User: A phenylalanine on a helix of TcsR, an RNA polymerase sigma factor from Paeniclostridium sordellii, stands out among the leucines and acidic residues of this site. How does a 71-residue minibinder meet it?

Target: MSNLYESIRKYKCGYIEEILNILDMFDPLLNKFQRNSCYEDMKSELSLFMFNLIDNFPLEKDCFKEDKFIINYIYKSLKNKFIQVNKLHQKVKSYETNIDIIWVNNCDYANLLSTVIFEDIIKDLTQNEKNILRKIYLHGLRESEISRELNISRQAVNKTHLRALEKLKN

Starting binder: MSELERARAELLASLEELREQVRIFNEMRREGSDPAEIRRLRAAIKDLLAETKQMRREVRRLERREERRSQ

Modelled complex:
Amino acid sequence: MSNLYESIRKYKCGYIEEILNILDMFDPLLNKFQRNSCYEDMKSELSLFMFNLIDNFPLEKDCFKEDKFIINYIYKSLKNKFIQVNKLHQKVKSYETNIDIIWVNNCDYANLLSTVIFEDIIKDLTQNEKNILRKIYLHGLRESEISRELNISRQAVNKTHLRALEKLKN
Amino acid sequence: MSELERARAELLASLEELREQVRIFNEMRREGSDPAEIRRLRAAIKDLLAETKQMRREVRRLERREERRSQ
């Protein structure tokens, strides 16, 4: 059952408090964009964009019955808006390249949002690098366990891990 | 009307105003209205959103108090 789908549906049906719940779900992301911008009103700009985004959200598409696709759509829309607004006001700042996963709270949407952000951060890495980072940071495996699963040396796992981290610093 | 009921009514009224002000903002941007007017409205909406969130916190505080009294 998609809780984010229901929140959007309820909001569009007149349960207007739901917009605050939706904004809360994305508040960590909005704060991250604000920290990564020299524009004082970035969070405000993105928050107002969220109202328009949710008002026009295409709920009729079957893929949006699953929250992960809704989250991905909203994330990409906000990222694109952030880039657009940031270019208009300031030099593009370096994003924080922190591969530490946003710590889990009691809200399932925080975990899904963290996963969407993680996959976007690693998207340009090689498949092997992505696999190793997922196993370490999403699945909590030790490098020795990864070595056994992939049938490669522990040194090869460690080298790939460090190379991936170095690529993400930029 | 109880304290909780009054707080809920104020929250709903604030949410309705917020939604209307965002609608007006979007219309002004689409129509190419004066940028200074658009900036002022954005600032006003930012303040209204903060007030609305504060009202929701007050409603939640009153709901928790009522829940404790029923235990």

Advisor: The binder's first helix covers that residue, Phe51, along with target Ile16 and Leu20. Its second helix reaches target Asp24 and Glu45 with arginines. All structures and binding changes here come from computation, not measurement.

User: What happens when binder Lys53 goes to Glu?

Advisor: Predicted affinity is much lower. Lysine only grazes target Leu20. Glutamate pairs with target Lys43 but sits near Asp27, a like charge. The pose shifts, and binder Arg29 loses its salt bridge to target Glu45, so an acid seems poorly suited here.

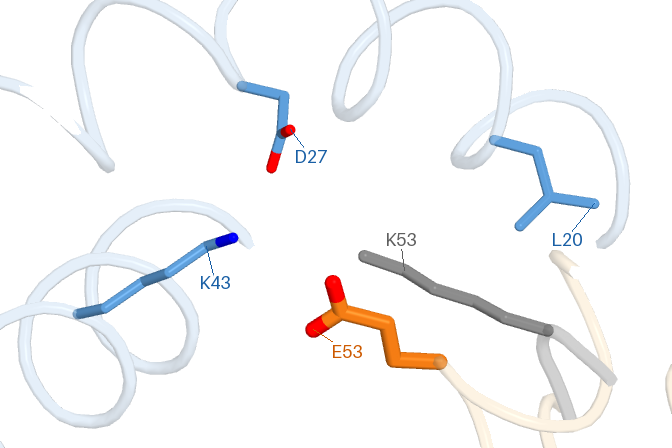
Lys53 to Glu near target Leu20, Asp27 and Lys43, with the old side chain gray, the new one orange and target residues blue. The close-ups each come from a single predicted structure, whose polar contacts are dashed; the description keeps to bonds found in a majority of the models.

User: And Leu15 to Gln with Leu49 to Met?

Advisor: The variant falls far behind in the prediction, with no reliable binding arrangement. Leu15 normally rests against target Ile16, Glu17 and Leu20, and Leu49 against target Leu23. Polar glutamine may suit that largely oily patch poorly, but either substitution could be responsible.

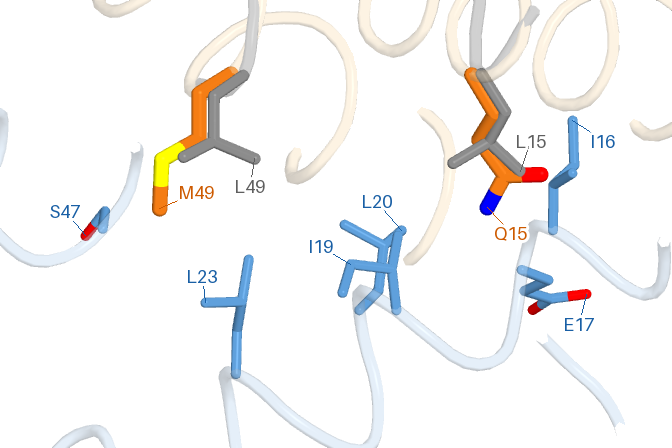
Leu15 to Gln and Leu49 to Met, overlaid on the earlier pose near target Ile16, Leu20 and Leu23.

User: How about Arg42 to Leu?

Advisor: That is predicted to be very damaging, and the binder's placement becomes uncertain. On the target, the arginine hydrogen-bonds to Tyr39, pairs with Glu45 and leans on Leu48. Leucine can supply neither polar interaction.

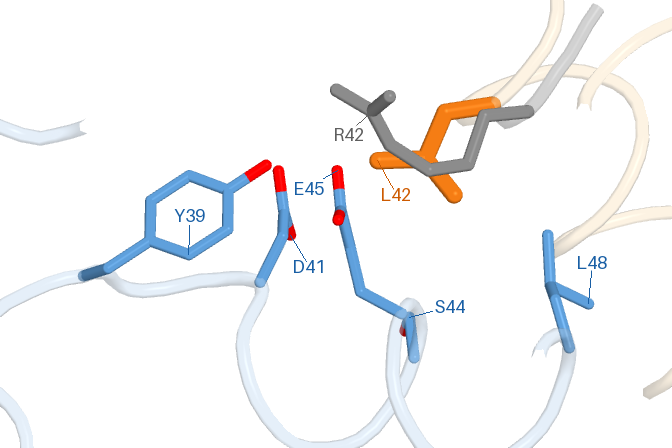
Arg42 to Leu beside target Tyr39, Glu45 and Leu48.

User: And Arg42 to Ala?

Advisor: It comes out far behind in the prediction. Alanine loses both polar interactions and scarcely reaches target Leu48. Binder Lys46 settles against target Ser44, apparently without compensating.

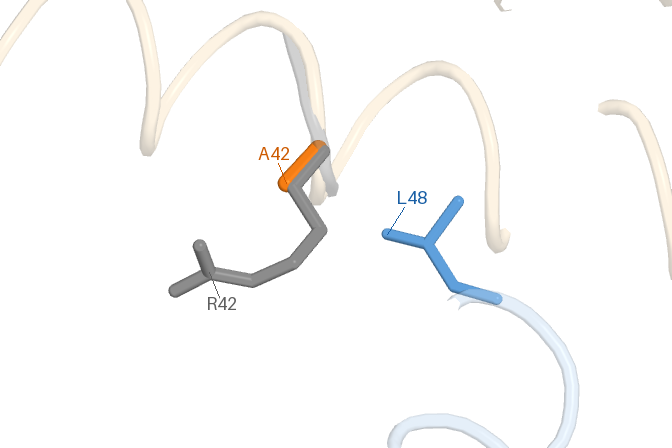
Arg42 to Ala near target Leu48, with the old binder overlaid on the new pose.

User: What about Lys46 to Arg with Leu49 to Gly?

Advisor: Predicted affinity is lower. Arg46 turns a glancing contact into a salt bridge with target Asp41, but Gly49 gives up the packing on target Leu23. Glycine also tends to destabilize helices, which might outweigh the new bridge, though the two effects cannot be separated.

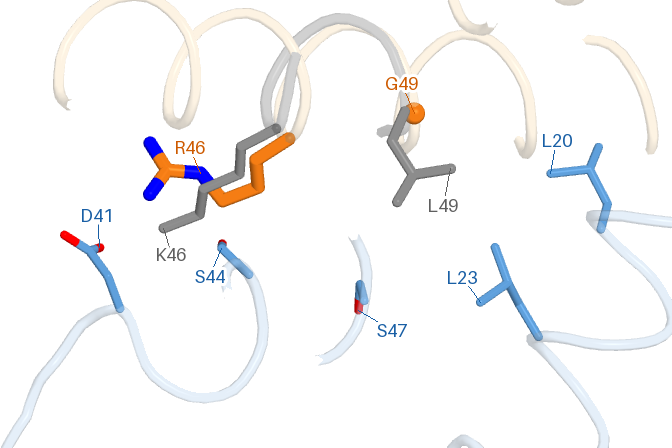
Lys46 to Arg and Leu49 to Gly near target Leu23, Asp41 and Ser44.

User: What does Arg42 to Trp do?

Advisor: The prediction puts it behind, though less severely than leucine or alanine. The ring spreads over target Asp41, Ser44, Glu45 and Leu48, but arginine's hydrogen bond and salt bridge disappear. Together, these variants suggest that bulk only partly replaces a long, positively charged side chain.

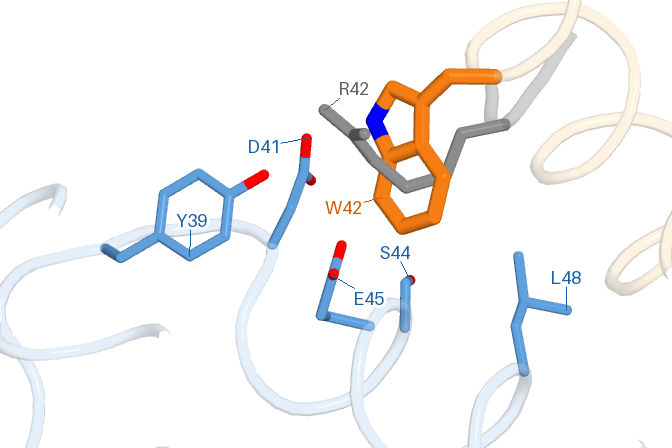
Arg42 to Trp among target Tyr39, Asp41, Ser44, Glu45 and Leu48.

User: And Arg29 to Tyr?

Advisor: It is predicted to be damaging. Arginine pairs with target Glu45 while lying near the like-charged target Lys81, whereas tyrosine just brushes both. The salt bridge is probably worth more than relief from that repulsion.

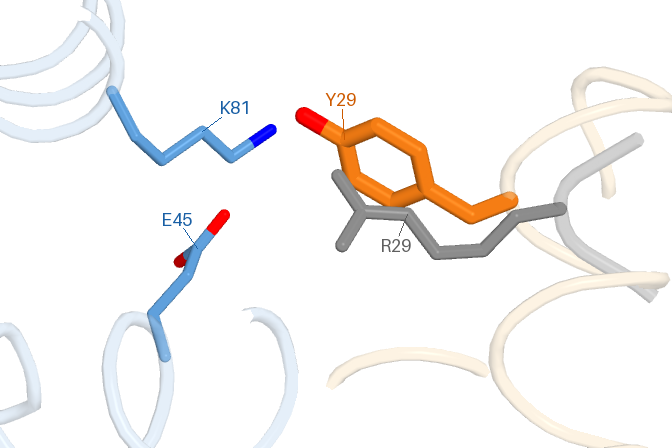
Arg29 to Tyr near target Glu45 and Lys81.

User: How does Arg56 to Phe fare?

Advisor: Predicted affinity drops sharply, and no dependable pose emerges. Arginine lies along target Leu20, hydrogen-bonds to target Asn21 and bridges to target Asp24. A phenyl ring could plausibly do only the first of those jobs.

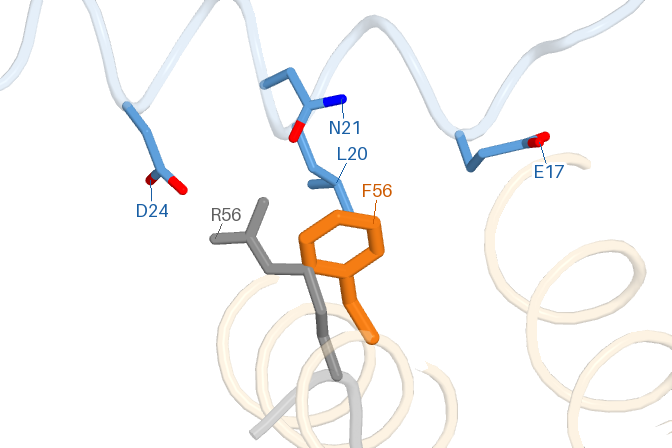
Arg56 to Phe beside target Leu20, Asn21 and Asp24.

User: What about Val22 to Phe with Lys53 to Phe?

Advisor: The pair lands far behind in the prediction, without a trustworthy pose. Val22 already touches target Phe51, so a ring might crowd it. Lys53 only skims target Leu20, but its replacement also removes a charge, and the blame cannot be assigned.

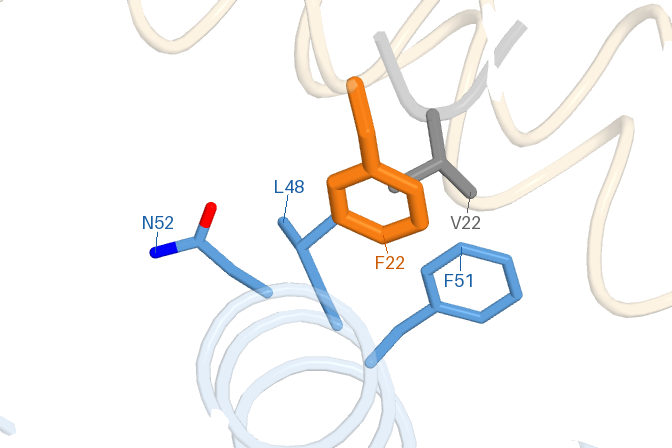
Val22 to Phe near target Leu48, Phe51 and Asn52.

User: And Leu11 to Ile?

Advisor: Predicted affinity is lower. A faint contact with target Glu17 becomes an equally faint one with target Leu20. The contacts do not explain the decline.

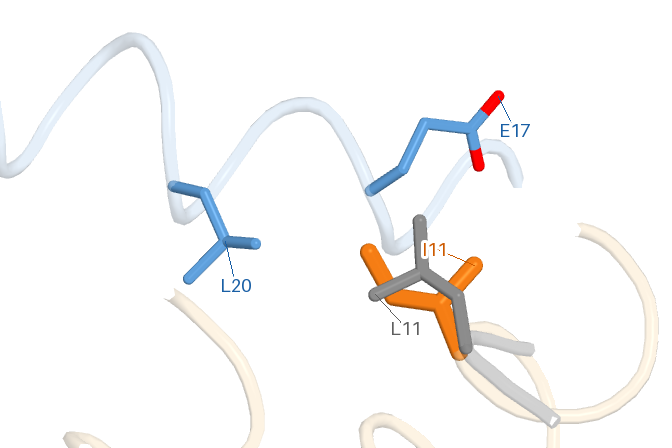
Leu11 to Ile near target Glu17 and Leu20.

User: What happens with Leu15 to Phe?

Advisor: It is predicted to be highly damaging, leaving the pose in doubt. Phenylalanine keeps the hydrophobic character, so leucine's fit against target Ile16, Glu17 and Leu20 probably depends on size and shape too.

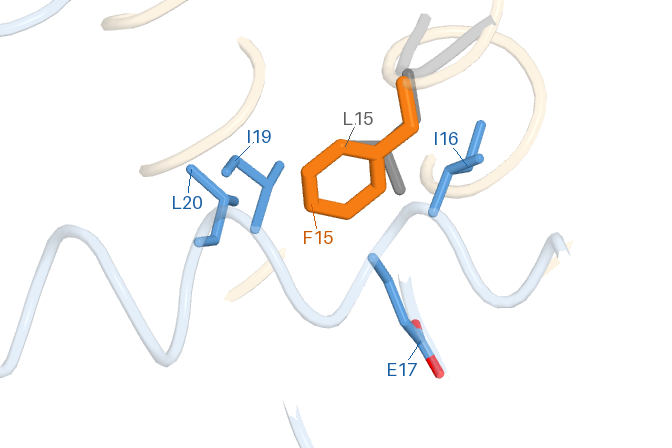
Leu15 to Phe beside target Ile16, Glu17 and Leu20.

User: And Leu11 to Phe?

Advisor: This variant comes out ahead in the prediction and becomes the working design. Where leucine hardly reaches target Glu17, the ring packs against both it and target Leu20, apparently spanning a gap that leucine and isoleucine leave open. Binder Arg19 also gains a hydrogen bond to target Tyr11 and contact with target Phe51, although binder Leu49 leaves target Leu23.

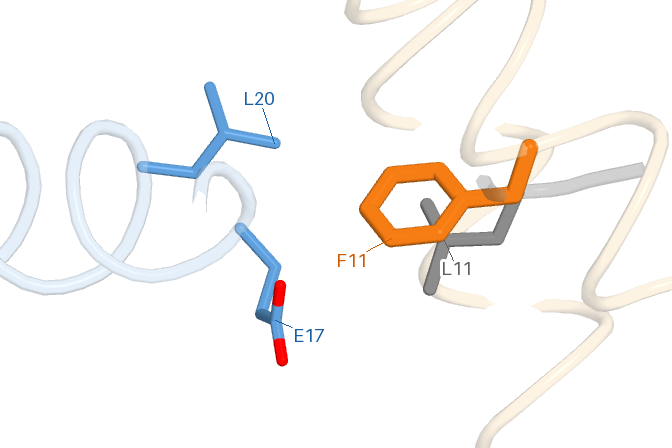
Leu11 to Phe beside target Glu17 and Leu20.

User: From there, what about Arg19 to Trp with Arg56 to Tyr?

Advisor: Predicted affinity is far lower, and the binder has no convincing placement. The variant removes one arginine serving target Tyr11, Ile16 and Phe51, and another serving target Leu20, Asn21 and Asp24. The result agrees with the earlier aromatic at position 56 but does not isolate Trp19.

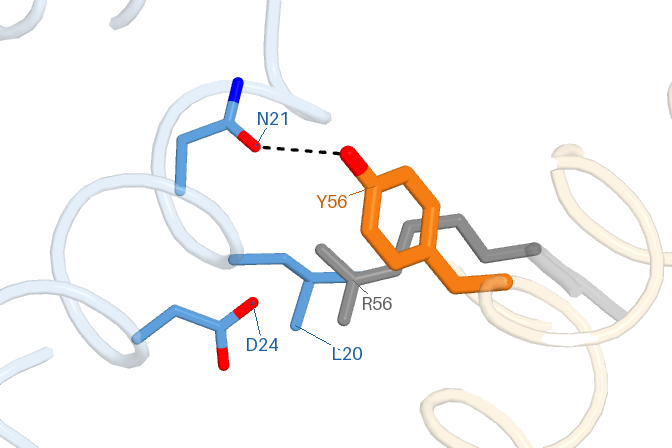
Arg56 to Tyr near target Leu20, Asn21 and Asp24.

User: How about Val22 to Ala?

Advisor: It is predicted to be advantageous, and joins Phe11 in the working design. Alanine still touches target Phe51, while binder Phe25 gains contact with target Glu45, and binder Arg42 with target Asp41 and Ser44. The smaller, helix-friendly residue may let the binder sit closer.

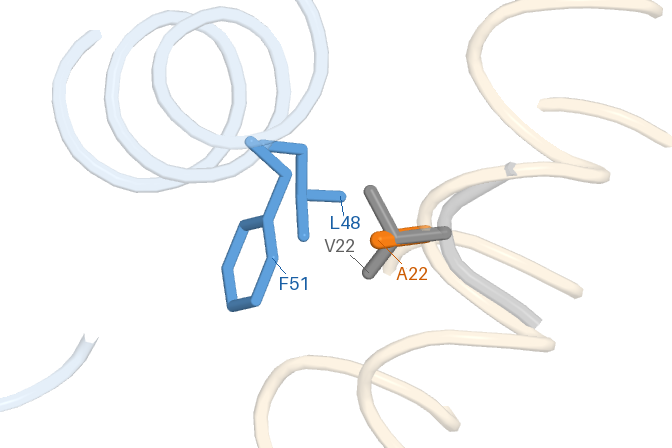
Val22 to Ala near target Leu48 and Phe51.

User: And Ile45 to Ala with Lys53 to Arg?

Advisor: Predicted affinity is higher, so both enter the working design. Ala45 keeps isoleucine's contact with target Leu48, and Arg53 forms a salt bridge with target Asp24, which lysine only grazes. Binder Arg42 loses its bridge to target Glu45 but hydrogen-bonds to target Ser44. Closer packing and better charge pairing are both plausible, and neither substitution can be credited alone.

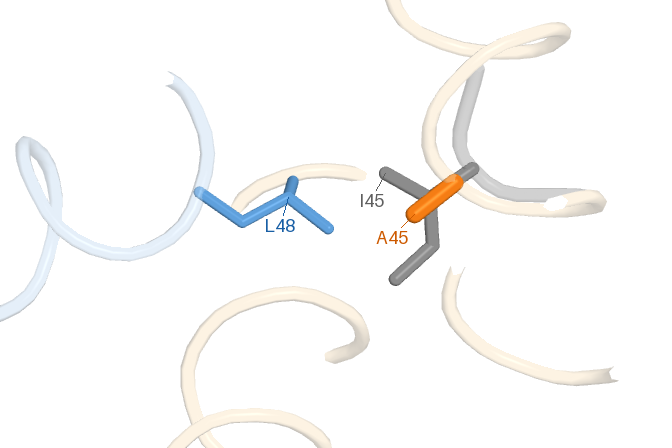
Ile45 to Ala beside target Leu48.

User: What does Leu15 to Lys with Arg56 to Lys do?

Advisor: The prediction places it far behind, with no well-defined pose, so the working design stays. Lys15 would bring a charge to target Ile16 and Leu20. Lys56 keeps its charge but lacks arginine's broad tip for engaging target Asn21 and Asp24 together. Either could matter.

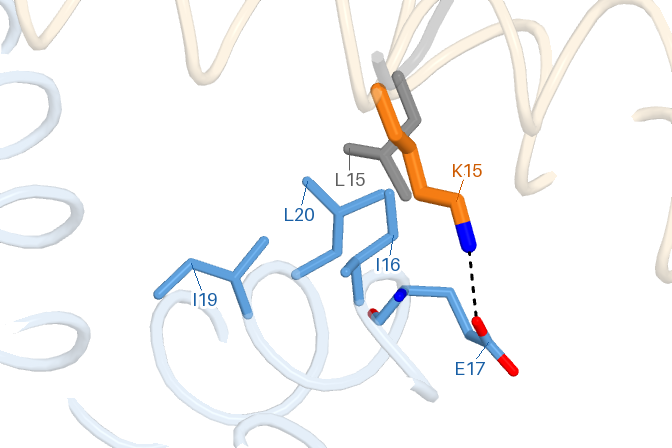
Leu15 to Lys beside target Ile16, Glu17 and Leu20.

User: Which design is best overall, and what does this target want?

Advisor: The best carries Leu11 to Phe, Val22 to Ala, Ile45 to Ala and Lys53 to Arg. Its predicted affinity is much higher than the starting binder's, and its interface is modelled with confidence.

Final binder: MSELERARAEFLASLEELREQARIFNEMRREGSDPAEIRRLRAAAKDLLAETRQMRREVRRLERREERRSQ

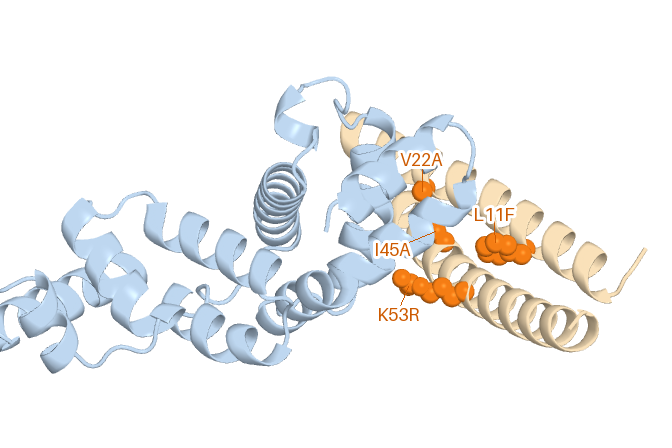
The final complex, with the target pale blue, the binder pale orange and side chains that differ from the start as orange spheres.

The predictions favor a closely fitted hydrophobic core. Binder Phe11 and Leu15 cover target Glu17 and Leu20, with Leu15 also meeting target Ile16. Small side chains suit binder position 22, against target Phe51, and possibly 45, against target Leu48, though Ala45 appears only alongside Arg53.

Around that core, they favor binder arginines: Arg19 at target Tyr11, Arg29 at target Glu45, Arg42 at target Asp41 and Ser44, and Arg53 and Arg56 at target Asp24. They argue against an acid at binder position 53, uncharged replacements at 29, 42 or 56, and disturbing Leu15. Aromatic bulk is favored only at position 11 among the places tried, where there appears to be room to fill.